Researcher: An arginine stands out in a loop of our target, single-strand DNA-binding protein. The target sequence is: MTTIDEAKNMRSGINVEGTVERKSEVRNVNTKAGSTVDVADAMLVDNGMEIKITLWAEDANNIQNGDKIKIENGYTNEFKGEVQLGKGKFGKLEKI

The starting antibody Fv is: VH: QLQLQESGPGLVKPSETLTLTCTVSGGSVDTEYTFWVWIRQPPGKGLEWIGHIFGGEPPNYNPSLKSRVTVSVDTSKNQFSLKLNSVAATDTALYYCAREISNKDRSGIDIWGQGTLVTVSS VL: QSALTQPASVSGSPGQSITISCTGTSSDIGNSNLVSWYQQHPGKAPELMIYKVSKRPSGVSDRFSGSKSGNTASLTISGLQAEDEADYYCSSLGSGRRIVFGGGTKLTVL

Predicted complex (target, then binder):
Amino acid sequence: MTTIDEAKNMRSGINVEGTVERKSEVRNVNTKAGSTVDVADAMLVDNGMEIKITLWAEDANNIQNGDKIKIENGYTNEFKGEVQLGKGKFGKLEKI
Amino acid sequence: QLQLQESGPGLVKPSETLTLTCTVSGGSVDTEYTFWVWIRQPPGKGLEWIGHIFGGEPPNYNPSLKSRVTVSVDTSKNQFSLKLNSVAATDTALYYCAREISNKDRSGIDIWGQGTLVTVSS
Amino acid sequence: QSALTQPASVSGSPGQSITISCTGTSSDIGNSNLVSWYQQHPGKAPELMIYKVSKRPSGVSDRFSGSKSGNTASLTISGLQAEDEADYYCSSLGSGRRIVFGGGTKLTVL
Repeated sequence: MTTIDEAKNMRSGINVEGTVERKSEVRNVNTKAGSTVDVADAMLVDNGMEIKITLWAEDANNIQNGDKIKIENGYTNEFKGEVQLGKGKFGKLEKI
Repeated sequence: QLQLQESGPGLVKPSETLTLTCTVSGGSVDTEYTFWVWIRQPPGKGLEWIGHIFGGEPPNYNPSLKSRVTVSVDTSKNQFSLKLNSVAATDTALYYCAREISNKDRSGIDIWGQGTLVTVSS
Repeated sequence: QSALTQPASVSGSPGQSITISCTGTSSDIGNSNLVSWYQQHPGKAPELMIYKVSKRPSGVSDRFSGSKSGNTASLTISGLQAEDEADYYCSSLGSGRRIVFGGGTKLTVL
């Protein structure tokens, strides 16, 4: 496990835990493949540190504010000037 | 061992689109911890990052090139590609494809192709 | 103009130590541990010498070391040898998740 602040200095292979806060409304967006997928944004908070996360597909609907989650093999990217954590293609997200 | 080889035209006319392909051998283009990178170096000048892509995630681009550049992956051919639209003489450079690794132990661009010279000229 | 500032050239005699500096912003250097150094011989692709500020890949001589203080990263080459004559580039990954390179430093071994 890494801290949330350590995760901000990593690109991939990120293993973090935290509590979900400030989840956005779920929205449905188009994919490159021509289908649609649900997405929501939230904050992952642990020990006074926080990072923006993106919740895709079933995670967008199943994960709620107050849930404690673990992300394994996550990755970070940037969107609109902000570092964001996602599980990505190679990662896993689960309630704990 | 993972190896990278650039392919594409050596000469491109101004205003046309440059397309380069990087063939990945000794490994899969669809691999964890791995960012597929394009970098260029104008003759006698320094290195300039063009962009990169991780898995199927949206690519990141150099802001100075963002309006003209597309980086993509083709898993069926085990390749990743660069398109640069509306080229000019200032796009003449040696173009490298590269692998950046990033996990708890390693980081940095540790595998480079040989580079391919692209000249933009009438 | 490069986002990271390096001296255009440095020189040293065989056996000496030299240091190449790389100065950037707090977001590119000061608060980032994703700083790397590359060596490029003429006609060759760059080779990774240092990553995460101070770590060496397998096969890179321990004569090469890296460090950081404030917004300046440094590459130090001890026991300078003729084969060390090359161009050297620093790079970092900042908060924008883009790779930035220094302008490069030509090392001459006299």

How do they meet?

Modeller: Every structure and binding outcome here is a prediction, with no measurement behind it. Numbering is sequential along each chain; H: and L: mark the heavy and light chains, and target residues have no prefix.

That arginine, Arg11, forms a salt bridge with H:Glu100 and a hydrogen bond with H:His52, while H:Phe35, L:Leu34 and L:Leu93 surround it. Elsewhere, H:Phe54 rests against Ser12, Tyr75 and Phe90, and H:Asp30 pairs with Lys89.

Researcher: The first trial changes H:serine 102 to tyrosine. The serine has a backbone hydrogen bond with Ser12. What is the expected affinity change?

Modeller: None to speak of, so the parent sequence, our best so far, stays. Tyrosine keeps that bond and leans on Arg11, which gains a hydrogen bond with H:Asn60 but loses its salt bridge. These changes may cancel.

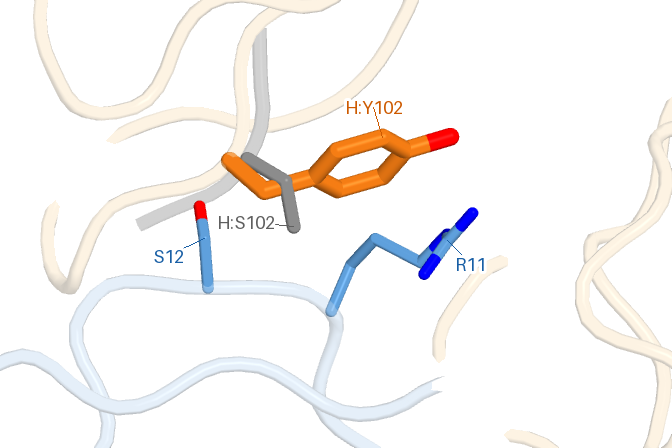
H:serine 102 to tyrosine beside Arg11 and Ser12, with the old side chain gray, the new one orange and target residues blue. These views use one predicted model apiece and draw its polar contacts as dashes; the discussion ignores those that don't recur across predictions.

Researcher: H:Thr31 grazes Phe90. Does H:threonine 31 to serine send predicted binding up, down or leave it flat?

Modeller: Flat. Serine grazes the same ring, suggesting that threonine's methyl group contributes little.

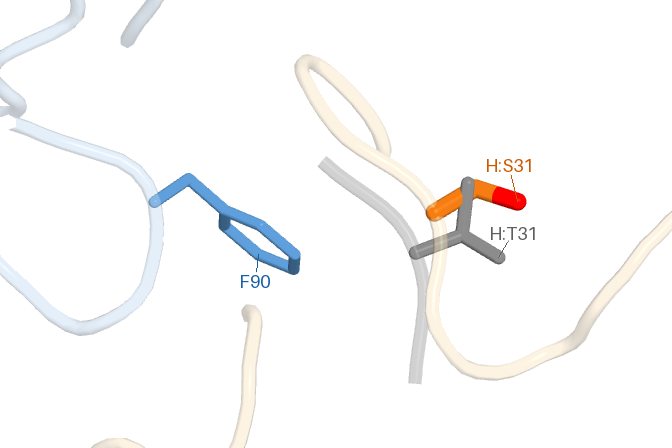
H:threonine 31 to serine, near Phe90.

Researcher: H:Gly55 also just reaches Phe90. After H:glycine 55 to lysine, does predicted binding go down?

Modeller: Yes, it goes down. No reliable pose emerges, so contacts cannot explain it. Repulsion from nearby Lys89 is one possibility.

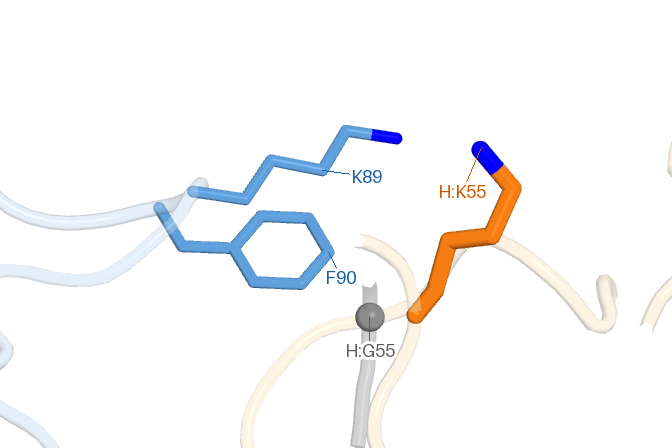
H:glycine 55 to lysine, near Lys89 and Phe90.

Researcher: H:Asn60 hydrogen-bonds to Asn77. What is the verdict on H:asparagine 60 to glutamine: tighter, looser or the same?

Modeller: About the same, as modelled. The longer amide keeps the bond, so either length seems to serve. H:Glu100 gains packing against Arg11, while H:Phe54 loses it against Phe90.

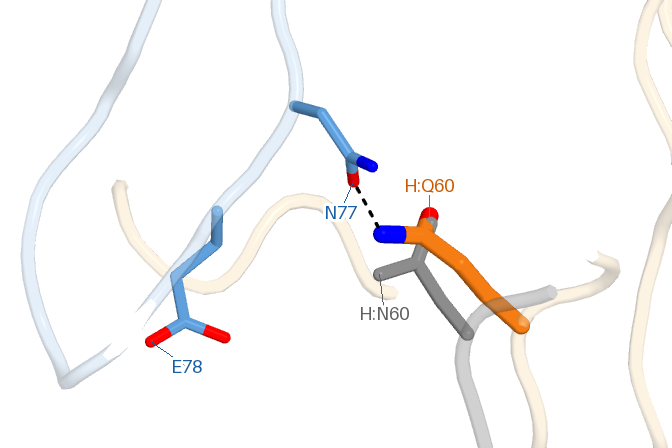
H:asparagine 60 to glutamine, with Asn77 and Glu78.

Researcher: H:Ser107 has no lasting contact with the target. What affinity change is expected from H:serine 107 to threonine?

Modeller: Essentially none. Threonine does not engage the target either, which probably explains the indifference.

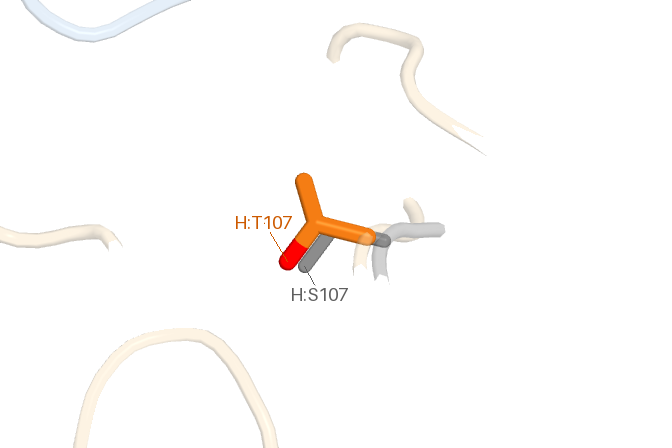
H:serine 107 to threonine, with no target residue close enough to draw.

Researcher: L:Arg97 hydrogen-bonds to Thr76 and the backbones of Lys8 and Met10, and lies against Asn77 and Glu78, close to the likewise positive Arg11. Up, down or flat for L:arginine 97 to glutamate?

Modeller: Predicted binding is down. Glutamate keeps the packing and forms a salt bridge with Arg11, but those hydrogen bonds vanish. Backbone carbonyls need a donor, which glutamate's side chain lacks, and the new charge pair apparently cannot compensate.

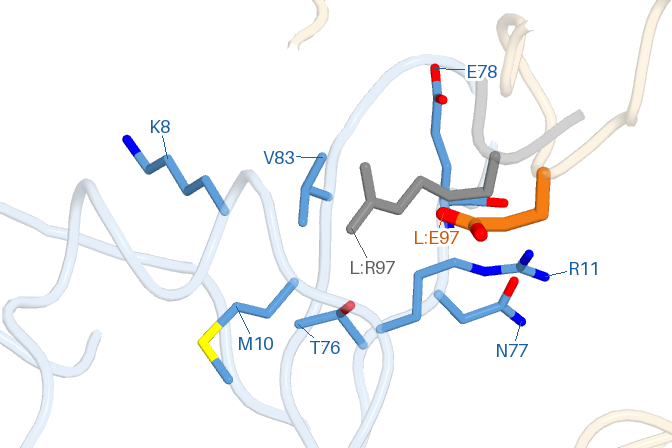
L:arginine 97 to glutamate, among Lys8, Met10, Arg11, Thr76, Asn77 and Glu78.

Researcher: H:Pro58 brushes Asn77. Does H:proline 58 to serine lower predicted binding?

Modeller: No, it stays about level. Serine makes the same marginal contact, and proline's rigidity seems dispensable here.

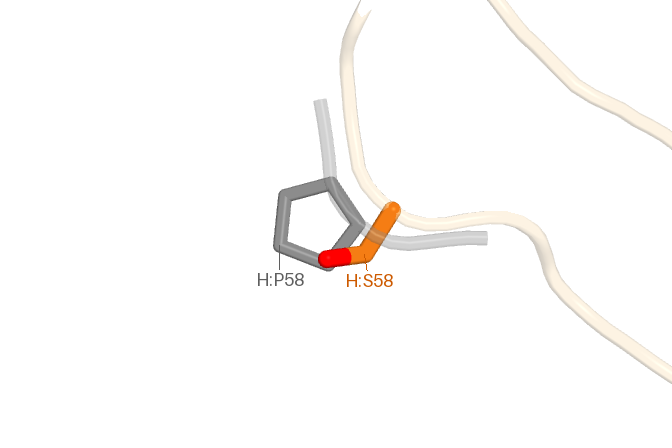
H:proline 58 to serine, with no target residue within drawing range.

Researcher: H:Glu100, in CDR-H3, supplies the salt bridge to Arg11. Tighter, looser or the same with H:glutamate 100 to serine?

Modeller: Far looser, by prediction, and the variant has no dependable pose. Serine is short and uncharged, so Arg11 presumably loses the partner that balances its charge among the surrounding hydrophobic side chains.

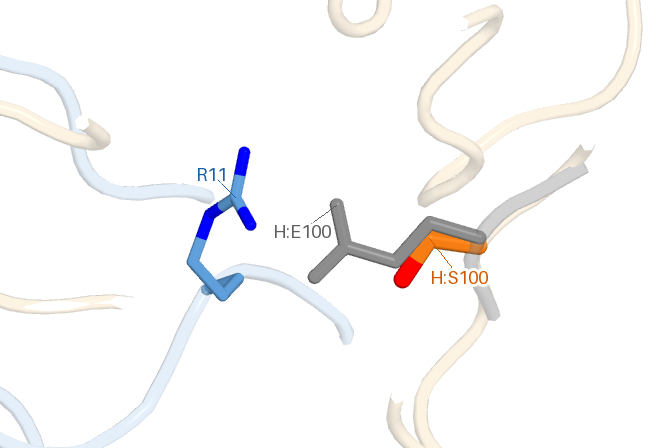
H:glutamate 100 to serine, laid onto the parent's pose beside Arg11.

Researcher: H:Glu32, in CDR-H1, hydrogen-bonds to Asn73 and rests on Phe90. What is the expected affinity change for H:glutamate 32 to aspartate?

Modeller: A decrease. Aspartate keeps both interactions, so the contacts leave this unexplained. With one methylene fewer, it may reach them in a less favorable geometry.

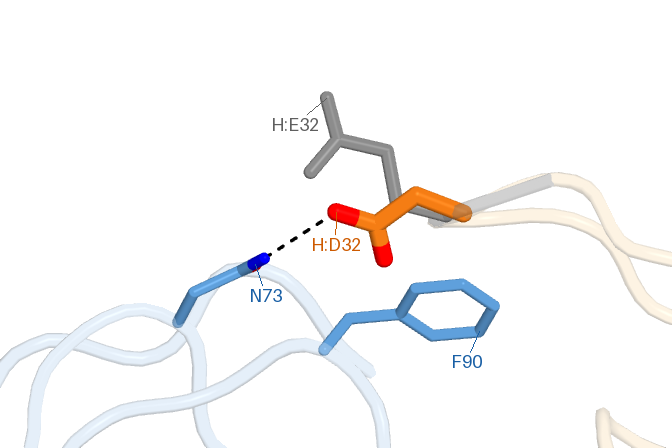
H:glutamate 32 to aspartate, with Asn73 and Phe90.

Researcher: H:Pro59, in CDR-H2, scarcely meets Lys32. Up, down or flat with H:proline 59 to glutamine?

Modeller: Flat, by prediction. Glutamine hydrogen-bonds to Asn77, L:Gly96 gains a backbone hydrogen bond with Glu78, and L:Arg97 meets Val83, while H:Glu57 loses its packing against Tyr75. The new polar bonds may merely replace bonds to water.

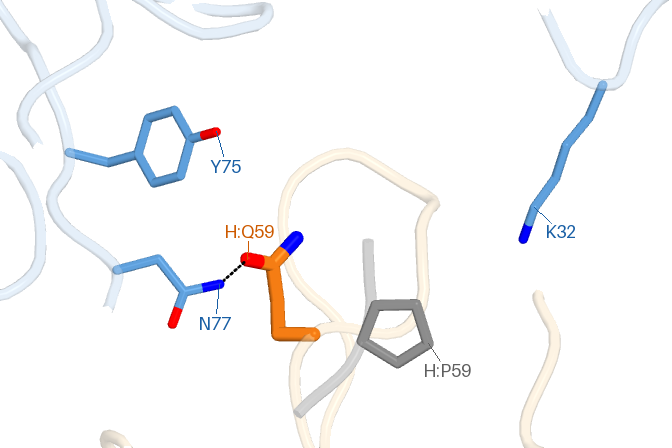
H:proline 59 to glutamine, near Lys32, Tyr75 and Asn77.

Researcher: The parent sequence is still the starting one, with H:Glu100 paired to Arg11. After H:glutamate 100 to aspartate, does predicted binding go down?

Modeller: No, it goes up instead, and this becomes the parent sequence. Aspartate keeps the salt bridge, although H:His52 loses its hydrogen bond to Arg11. Taken with the serine result, this suggests that the negative charge matters. The shorter acid may fit the arginine better, but the contacts alone do not account for the gain.

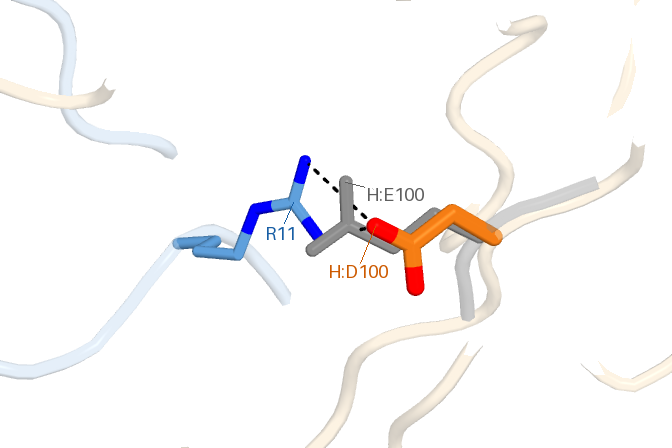
H:glutamate 100 to aspartate, beside Arg11.

Researcher: H:Glu32 still bonds to Asn73 and lies against Phe90. What is the verdict on H:glutamate 32 to isoleucine?

Modeller: Looser, as modelled. Isoleucine touches both residues, but its side chain cannot hydrogen-bond to Asn73. H:His52 regains its bond to Arg11 and L:Asn33 meets Asn9, apparently without making up the difference. Since aspartate also falls short, this position seems to need both glutamate's reach and its polar tip.

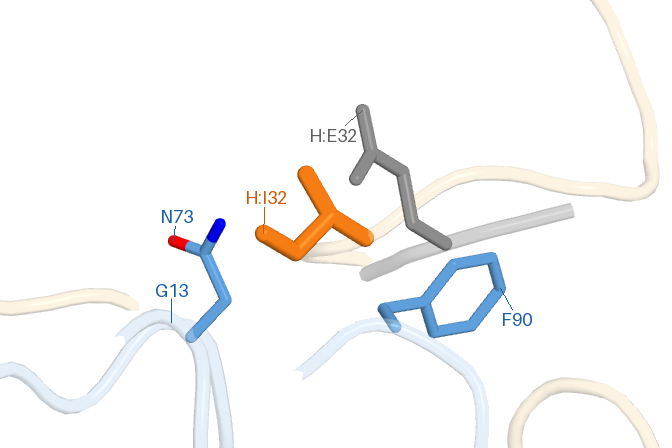
H:glutamate 32 to isoleucine, among Gly13, Asn73 and Phe90.

Researcher: H:Phe35, in CDR-H1, sits against Arg11 and Ser12. What affinity change is expected from H:phenylalanine 35 to threonine?

Modeller: A large decrease. The pose is too uncertain to give new contacts. An aromatic ring offers arginine a broad, electron-rich surface, and the much smaller threonine probably leaves that side of Arg11 unsupported.

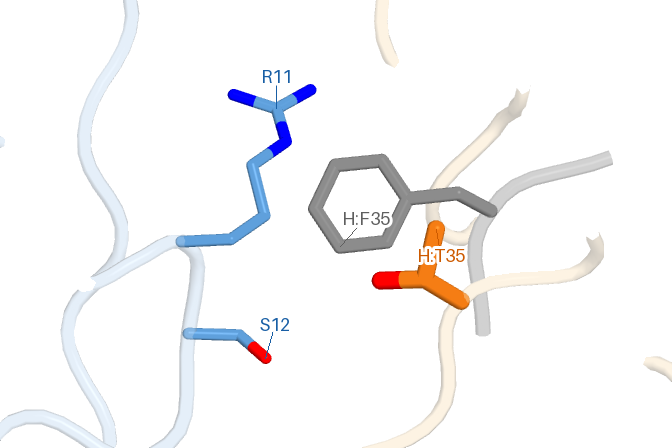
H:phenylalanine 35 to threonine, with Arg11 and Ser12.

Researcher: H:Gly55 makes only glancing contact with Phe90. Up, down or flat for H:glycine 55 to leucine?

Modeller: Predicted binding is up, and the mutation joins H:Asp100 in the parent sequence. Leucine lies against Lys89. H:Phe35 trades contact with Ser12 for Tyr75, and H:Glu57 loses its hydrogen bond to Tyr75. Leucine probably covers the hydrocarbon stem of Lys89 without bringing a positive charge, which would explain why it helps where lysine hurts.

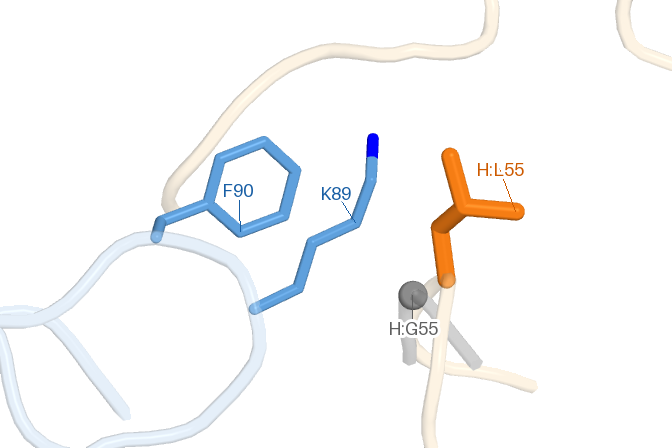
H:glycine 55 to leucine, near Lys89 and Phe90.

Researcher: In this parent sequence, H:Ser102 touches Arg11 and has its backbone hydrogen bond with Ser12. Does H:serine 102 to tyrosine lower predicted binding in this setting?

Modeller: No, it rises, and the mutation is carried forward. Tyrosine keeps the backbone bond and spreads across Met10, Arg11 and Ser12, while L:Arg97 loses a contact with Val83. In the first trial, the same mutation costs Arg11 its salt bridge; here the bridge survives. The shorter H:Asp100 may let ring and bridge coexist, though H:Leu55 is also present, so neither can be singled out as the cause.

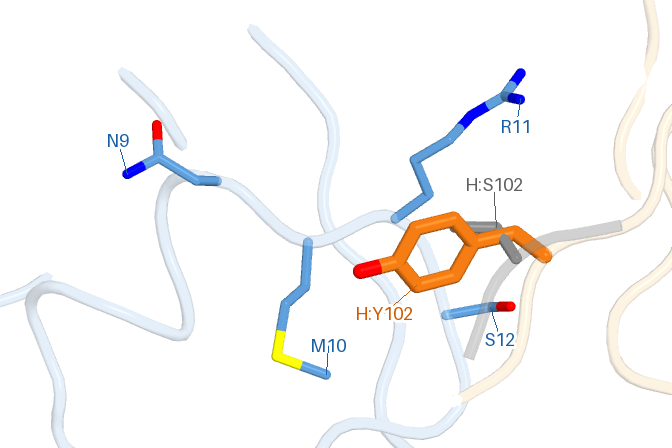
H:serine 102 to tyrosine, along Asn9, Met10, Arg11 and Ser12.

Researcher: H:Glu57, in CDR-H2, rests on Tyr75. Tighter, looser or the same with H:glutamate 57 to aspartate?

Modeller: Much looser, by prediction, so glutamate stays. Aspartate still touches Tyr75 and adds hydrogen bonds to it and Asn77, while H:Phe35 loses contact with Tyr75. The shorter acid may disturb the aromatic packing there, but the contacts do not readily explain so large a drop.

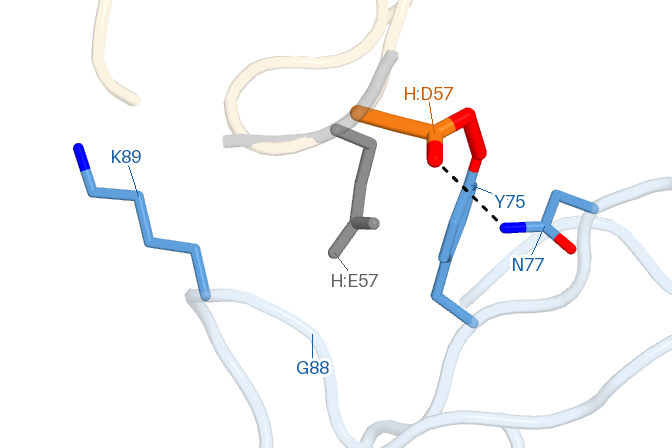
H:glutamate 57 to aspartate, with Tyr75, Asn77, Gly88 and Lys89.

Researcher: Which design is best overall?

Modeller: The one combining H:glutamate 100 to aspartate, H:glycine 55 to leucine and H:serine 102 to tyrosine. It is predicted to bind far better than the starting design, and its interface is modelled with confidence. Its sequence is: VH: QLQLQESGPGLVKPSETLTLTCTVSGGSVDTEYTFWVWIRQPPGKGLEWIGHIFLGEPPNYNPSLKSRVTVSVDTSKNQFSLKLNSVAATDTALYYCARDIYNKDRSGIDIWGQGTLVTVSS VL: QSALTQPASVSGSPGQSITISCTGTSSDIGNSNLVSWYQQHPGKAPELMIYKVSKRPSGVSDRFSGSKSGNTASLTISGLQAEDEADYYCSSLGSGRRIVFGGGTKLTVL

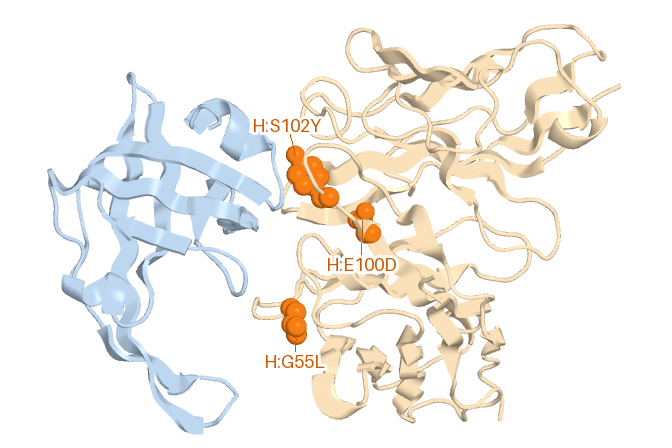
The whole final complex, with the target pale blue, the binder pale orange and the side chains that differ from the start as orange spheres.

Researcher: What does this target want from a binder?

Modeller: The predictions favor enclosing Arg11 and balancing its charge: an acid at H:100, preferably aspartate, an aromatic ring at H:35, and tyrosine at H:102 where the salt bridge survives it. L:Leu34 and L:Leu93 also line this site, though no trial tests them. Nearby, they favor a hydrogen-bond donor such as arginine at L:97, reaching Thr76 and the backbones of Lys8 and Met10.

Around Lys89 and Phe90, they favor a nonpolar side chain such as leucine at H:55, alongside the untested H:Phe54 and H:Asp30. Glutamate is preferred at H:32 for Asn73 and at H:57 against Tyr75, and either amide serves at H:60 for Asn77.

The predictions argue against removing the charge at H:100, shrinking H:35, placing lysine at H:55, reversing the charge at L:97, making H:32 nonpolar, or shortening the acids at H:32 and H:57. The preferred length of an acid depends on its position, and extra hydrogen bonds alone do not ensure better predicted binding.